The binder covered a helical surface of the nucleotide exchange factor GrpE from Thermoprotei, where lysines and an arginine lay among exposed hydrophobic side chains. All structures and changes in binding described here were predicted by computer, and none was measured.

Target sequence: MRKPLTVDELEERKRELEKIIKQLKAEDQKIREKYEKAKKLEDELYNKLMSTRDDIERARLELKYMKAKEYHSKFAQKLEEVEKKLRGAIAEYEEVSRMIEYLKPKGRFVEESNS

Starting minibinder, 80 residues: SLAEEDLSPEELEEAIKQLKEEIKELKKKRKEGKKELKKNKKKLGPEQIEVLKQQIEVDDIAFMILIDVLKLLMKKRKRS

Predicted structure:
């Protein structure tokens, strides 16, 4: 980060981050719902598999269970990715907020090795 | 899994037949759920709308699972 940022530029970035965080929280909730549904389907299929005695039905249930596990894992990975982005955005938002508080009374540029 | 590897050709055909029927019924259920959501979007409260959306999402995931299983079984049939 080489450029001196004004308080106005930091305030603009803060507002951008608020929008980004809101979008990521909404995405996180949507993916979390899919994750929970895939997990529920996996658990239901596991229970059916454990109680099934018919060979043809068992073969079908094993394949369904395998695919349900794959979808559950896929949504878990997507959830992790969104939560990583959300944590990063929140961390930047907090950093920008601290910089604004530090600079407001004095009009200082952002503090890193260029002051 | 290894379960499909143990099926006789006759058992494999029956499994495919049963799976195709499941897919047909789930496809019908999905269409009815989406139609109901669209028809009632303005009449229903937020909680009722959410229940319908949740059921549609569960059915969407289940449909993807059934299609993937059908592809595996049909691939197995070609190898037999």
């Amino acid at each position: 980060m080489r450029k001196p940022l004004t308080v106005d530029e930091l305030e603009e970035r803060k507002r951008e981050l608020e929008k980004i965080i809101k979008q990521l929280k909404a995405e996180d909730q949507k993916i979390r719902e899919k994750y929970e549904k895939a997990k529920k389907l996996e658990d239901e299929l596991y229970n059916k598999l454990m109680s099934t005695r018919d060979d043809i039905e068992r073969a079908r249930l094993e394949l369904k269970y395998m695919k349900a596990k794959e979808y559950h894992s896929k949504f878990a990975q997507k959830l992790e990715e969104v939560e990583k982005k959300l944590r990063g955005a929140i961390a930047e938002y907090e950093e920008v907020s601290r910089m604004i508080e530090y600079l407001k009374p004095k009009g200082r540029f952002v503090e890193e090795s260029n002051s | 899994s290894l379960a499909e590897e143990d099926l006789s050709p006759e058992e494999l055909e029956e499994a495919i037949k049963q799976l195709k029927e499941e897919i047909k019924e789930l496809k019908k259920k999905r269409k009815e759920g989406k139609k109901e959501l669209k028809k009632n979007k303005k009449k229903l409260g937020p909680e009722q709308i959410e229940v319908l959306k949740q059921q549609i999402e569960v059915d969407d995931i289940a449909f993807m699972i059934l299609i993937d299983v059908l592809k595996l079984l049909m691939k197995k049939r070609k190898r037999s």

The binder met this surface with an N-terminal loop and two helices. Each mutant was built from and compared with the reference, the best design up to that point.

The first mutant carried Q54E in helix 2, where glutamine had hydrogen-bonded to target K37. It ranked about level with the start. The glutamate still lay against K37 and formed a salt bridge with target K40, which perhaps offset the lost hydrogen bond.

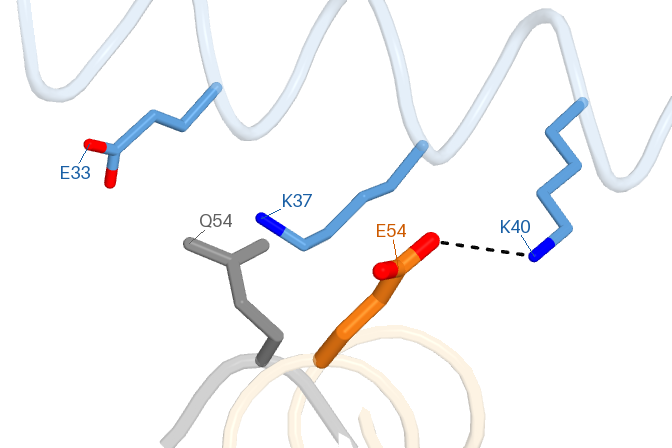
Q54E beside target E33, K37 and K40, with the old side chain gray, the new one orange and target residues blue. Each close-up shows one of several predicted models, with close polar atoms joined by dashes; the text goes by what most predictions agree on, which may be fewer bonds.

L66I altered a helix 2 leucine that rested on target K64. The prediction hardly moved. Isoleucine only grazed that lysine, suggesting that close packing here mattered little.

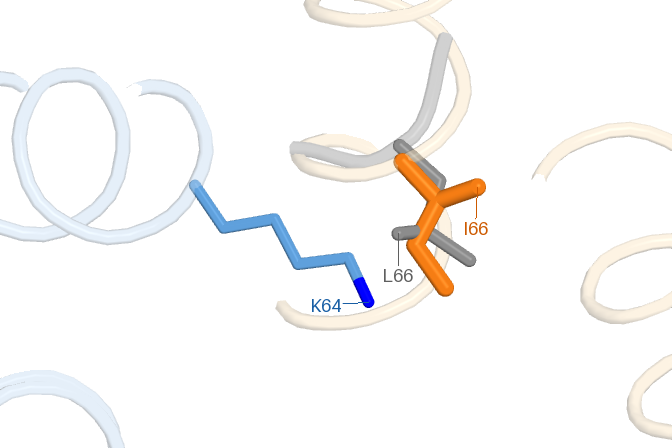
L66I next to target K64.

D68R reversed the charge of a helix 2 aspartate that touched target K67 and hydrogen-bonded to target Y71. The predicted loss was large. The binder could not be placed reliably, plausibly because arginine gave up that bond and brought positive charge among lysines.

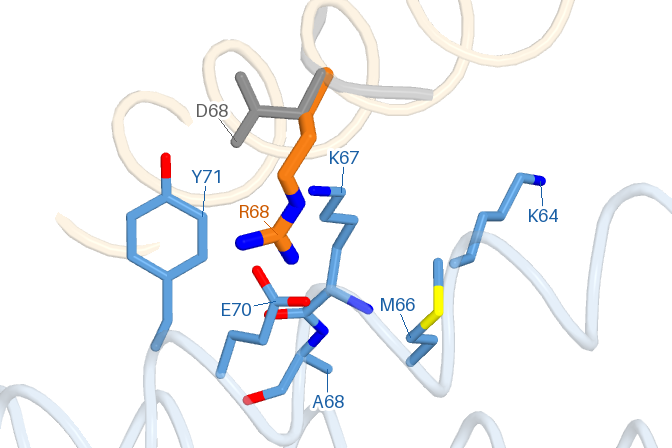
D68R laid onto the earlier pose, near target K64, K67 and Y71.

I65P replaced a helix 2 isoleucine nestled among target K64, K67, A68 and Y71. This mutant ranked far worse. No dependable binding arrangement emerged; proline probably both disturbed the helix and removed central packing.

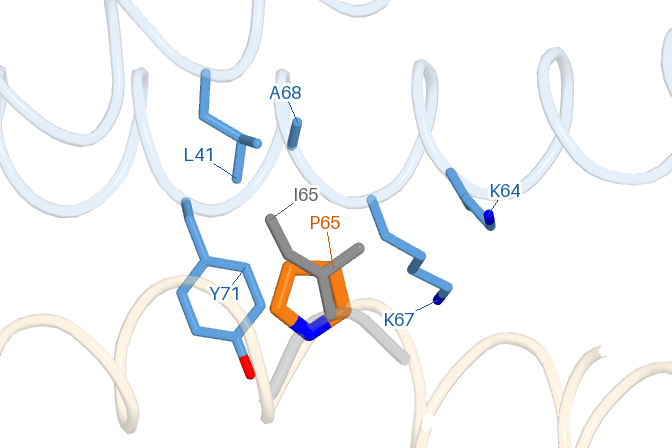
I65P among target L41, K64, K67, A68 and Y71.

I65L and D68Y together changed the same positions, both of which had contacted target K67 and Y71. The pair came out far behind in the prediction. With the binder's placement uncertain, blame could not be divided between the altered branching and the lost aspartate.

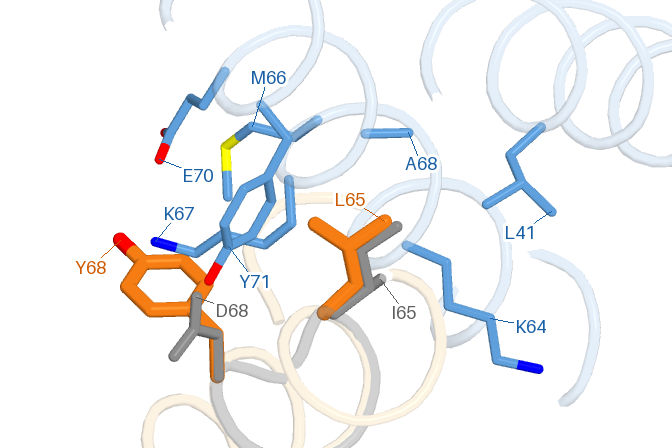
I65L and D68Y laid onto the earlier pose, around target K67, A68 and Y71.

A62F enlarged a helix 2 alanine that scarcely reached target L41. It ranked better and became the reference. The ring lay against target L41 and L45, apparently covering hydrophobic surface that a methyl group had left open.

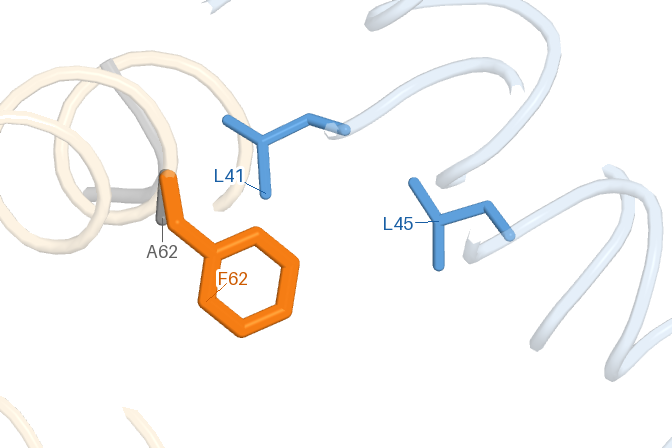
A62F with target L41 and L45.

In the loop, A3I replaced an alanine touching target A59 and L63. It was expected neither to help nor to hurt. Isoleucine kept A59 and exchanged L63 for target E62, so the added bulk seemed merely to shift the contact.

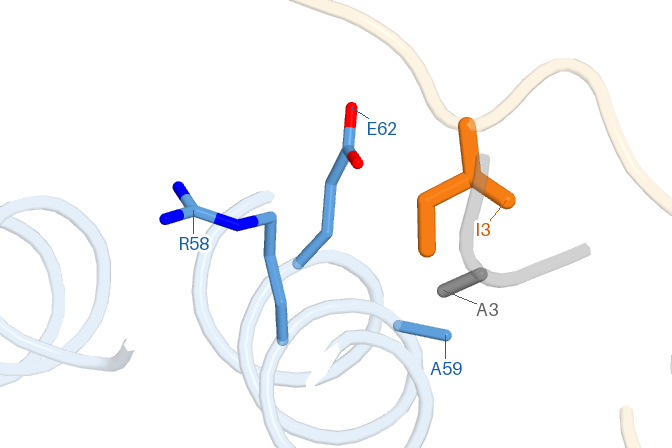
A3I near target R58, A59 and E62, with the old binder laid onto the new pose.

E22Y changed a helix 1 glutamate that formed a salt bridge with target K64. A large predicted loss followed. The complex had no trustworthy geometry, suggesting that the charge pair, which tyrosine could not supply, had helped to anchor this helix.

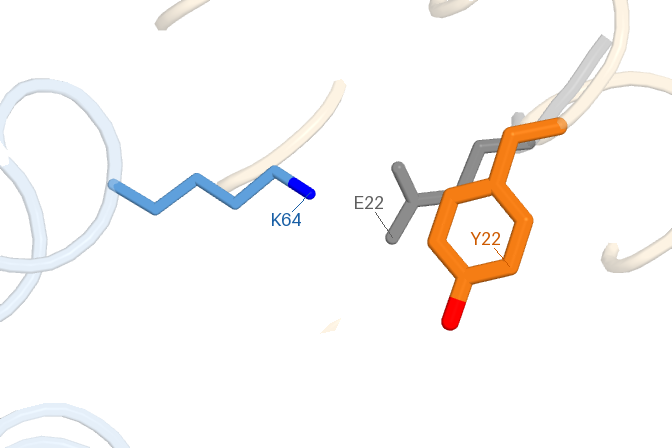
E22Y laid onto the earlier pose, beside target K64.

L73F put a ring in place of a helix 2 leucine that leaned on target L63. The mutant ranked worse. Phenylalanine reached target R60 as well as L63, while binder A3 lost touch with L63; these contacts did not clearly explain the result.

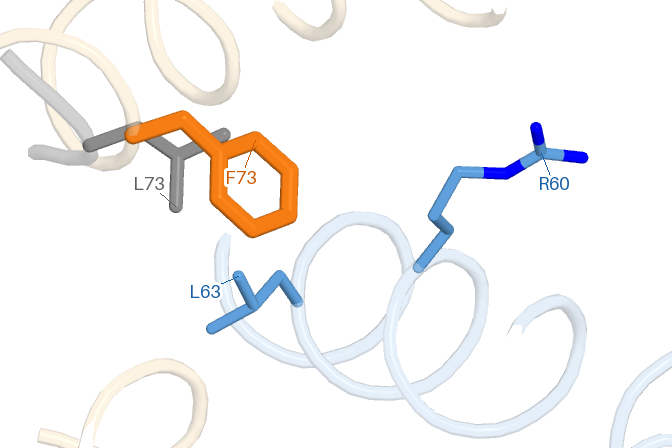
L73F with target R60 and L63.

F62Y and I65A came together, the phenylalanine having covered target L41 and L45, and the isoleucine target K64, K67, A68 and Y71. The combination was expected to hurt. Tyrosine kept both leucines, but alanine retained only K67 and Y71, and binder A3 and L73 left target L63. Reduced packing at position 65 was a likely cause, though neither replacement was tested alone.

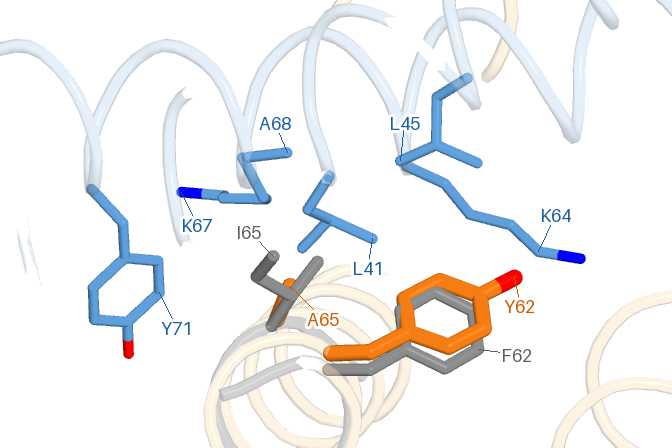
F62Y and I65A facing target L41, L45, K64, K67, A68 and Y71.

L19D introduced an acid into helix 1, where leucine had made no lasting contact with the target. It came out ahead in the prediction and joined A62F in the reference. Aspartate formed a salt bridge with target R60, as binder E22 now did too. An idle position had probably become useful by complementing the arginine's charge.

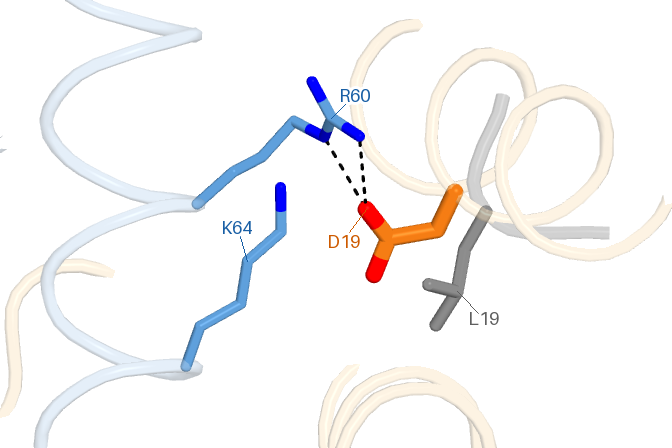
L19D near target R60 and K64.

The next mutant combined A15L, at a helix 1 alanine touching target R60, with Q54H, at the glutamine bonded to target K37. The result was a predicted loss. Leucine added contact with target A59, but histidine lacked the hydrogen bond, and binder D19 lost its salt bridge. Crowding around R60 may have contributed, although the two effects were not separated.

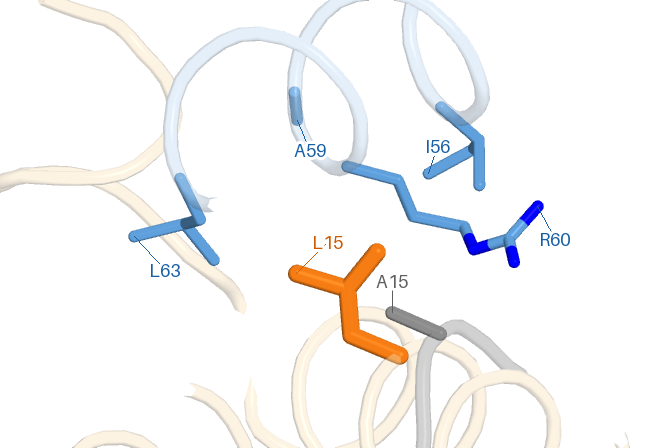
A15L among target I56, A59, R60 and L63.

F62I exchanged the ring, then resting on target L41 and K64, for a branched side chain. The ranking stayed about the same, and phenylalanine was kept. Isoleucine still touched L41, suggesting that hydrophobic reach beyond alanine mattered more than aromaticity.

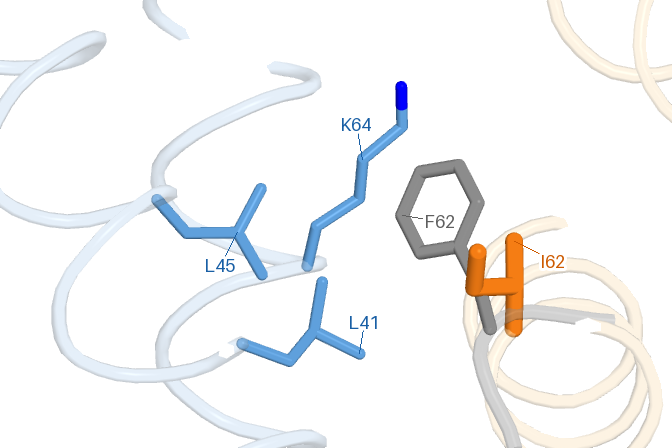
F62I near target L41, L45 and K64.

V58Y was paired with L73F in helix 2, where valine had touched target K37 and L41, and leucine target L63. The pair ranked better, and both entered the reference. Tyrosine kept the valine's partners, extended to target K40 and hydrogen-bonded to target E44, while phenylalanine again spanned target R60 and L63. Since L73F alone had ranked worse, tyrosine seemed the likelier source of the gain, but it was never tried alone and the background had changed.

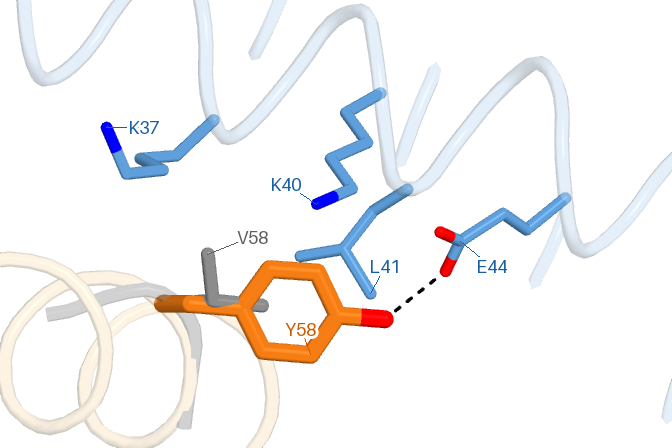
V58Y with target K37, K40, L41 and E44.

Q54E returned on this reference, where glutamine still hydrogen-bonded to target K37. Again there was no appreciable predicted change. Glutamate lay along K37 with no salt bridge this time, so the hydrogen bond appeared dispensable even without compensation.

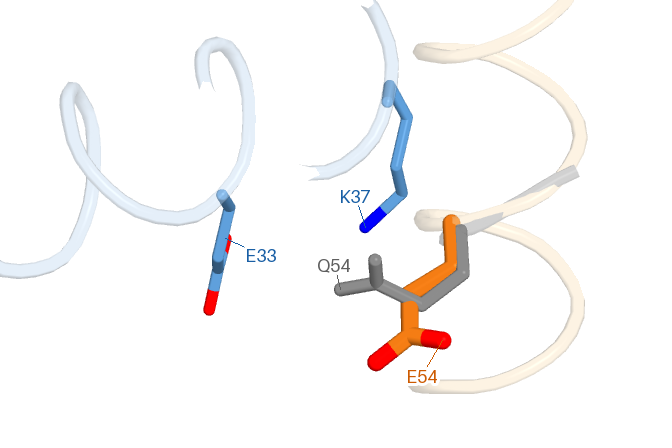
Q54E beside target E33 and K37.

Q18L replaced a helix 1 glutamine that lay against target R60 and made both side-chain and backbone hydrogen bonds with it. The mutant came out about even. Leucine preserved the packing and the backbone bond, which apparently sufficed.

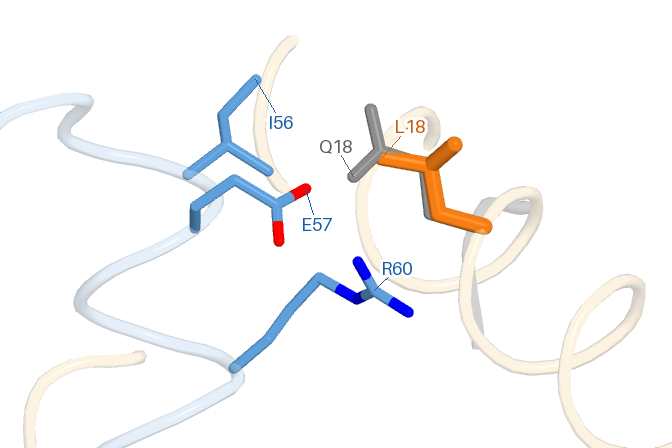
Q18L near target I56, E57 and R60.

D19W placed tryptophan where aspartate had paired with target R60. It was expected to hurt greatly. The ring touched target R60 and K64, but the salt bridge vanished and binder A3 and L7 lost their hold on target A59. As with the original leucine, hydrophobic bulk seemed a poor substitute for negative charge.

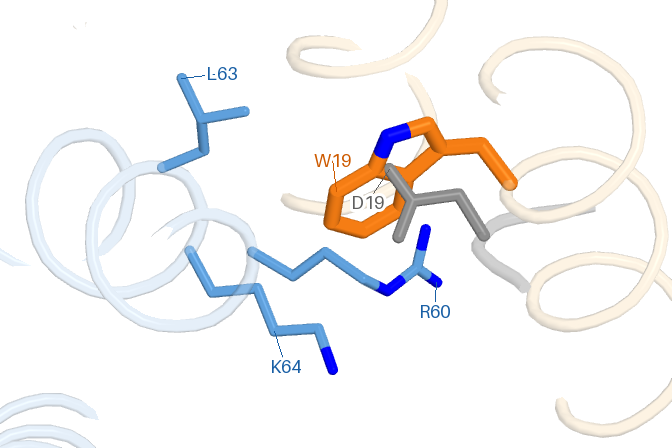
D19W with target R60, L63 and K64.

E11Y and I61E changed both helices: the glutamate had touched target I56 close to the like-charged target D55, and the isoleucine had rested on target K34, K37 and L41. This mutant ranked far worse. No reliable complex was obtained. Putting a charge against L41 was a plausible cause, but a role for E11Y could not be excluded.

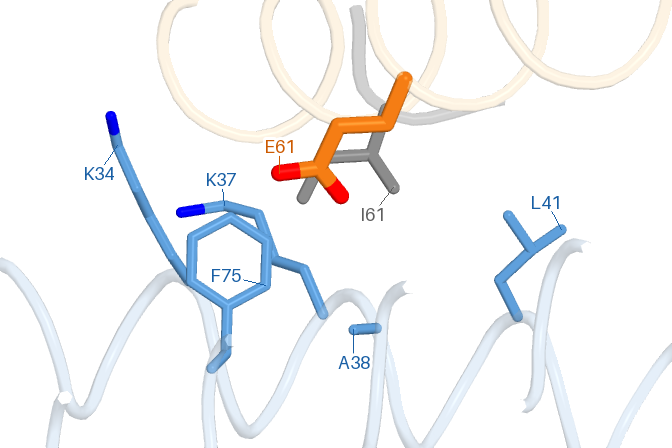
I61E among target K34, K37, A38, L41 and F75.

D68L substituted a nonpolar side chain of similar shape for the aspartate that contacted target K67 and Y71. It fell far behind in the prediction. Leucine still touched K67 but could not hydrogen-bond to Y71, and binder Y58 lost its packing against target E44. Together with the arginine and tyrosine mutants, this pointed to a need for the carboxylate itself.

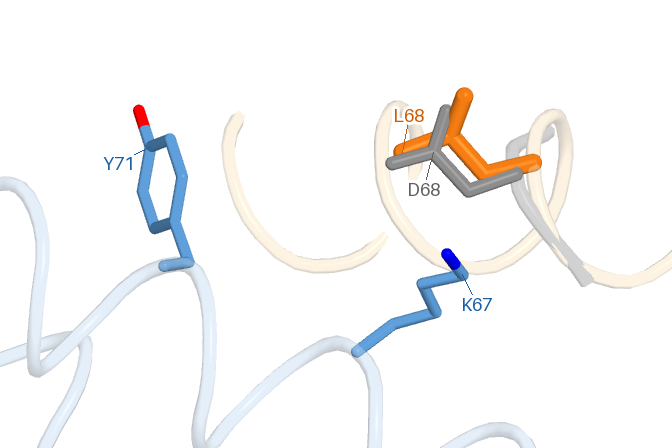
D68L beside target K67 and Y71.

The best design overall carried L19D, V58Y, A62F and L73F. It ranked far better than the start, and its interface was predicted with confidence.

Final sequence: SLAEEDLSPEELEEAIKQDKEEIKELKKKRKEGKKELKKNKKKLGPEQIEVLKQQIEYDDIFFMILIDVLKLFMKKRKRS

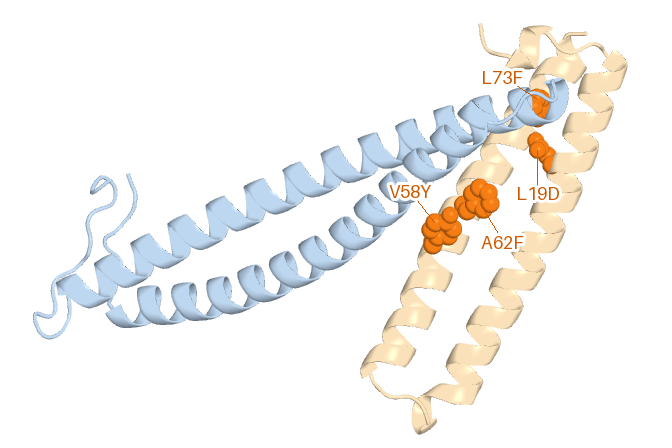
The final complex, with the target pale blue, the binder pale orange and the side chains from L19D, V58Y, A62F and L73F as orange spheres.

The predictions favored a binder that met this target's basic residues with acids: D19 and E22 toward target R60 and K64, and D68 beside target K67 and Y71. Along helix 2 they favored substantial hydrophobic side chains, with I65 against target A68 and Y71, and phenylalanine or isoleucine at position 62 over target L41. Paired replacements also supported keeping binder I61 and reaching target E44 with Y58, while F73 was favored only alongside that tyrosine.

Binder positions 3, 18, 54 and 66 tolerated the single replacements tried, without predicted benefit. The changes to avoid were trading the key acids for hydrophobic or positive side chains, putting proline at position 65 and, less certainly, shrinking that residue, charging position 61 or enlarging position 15.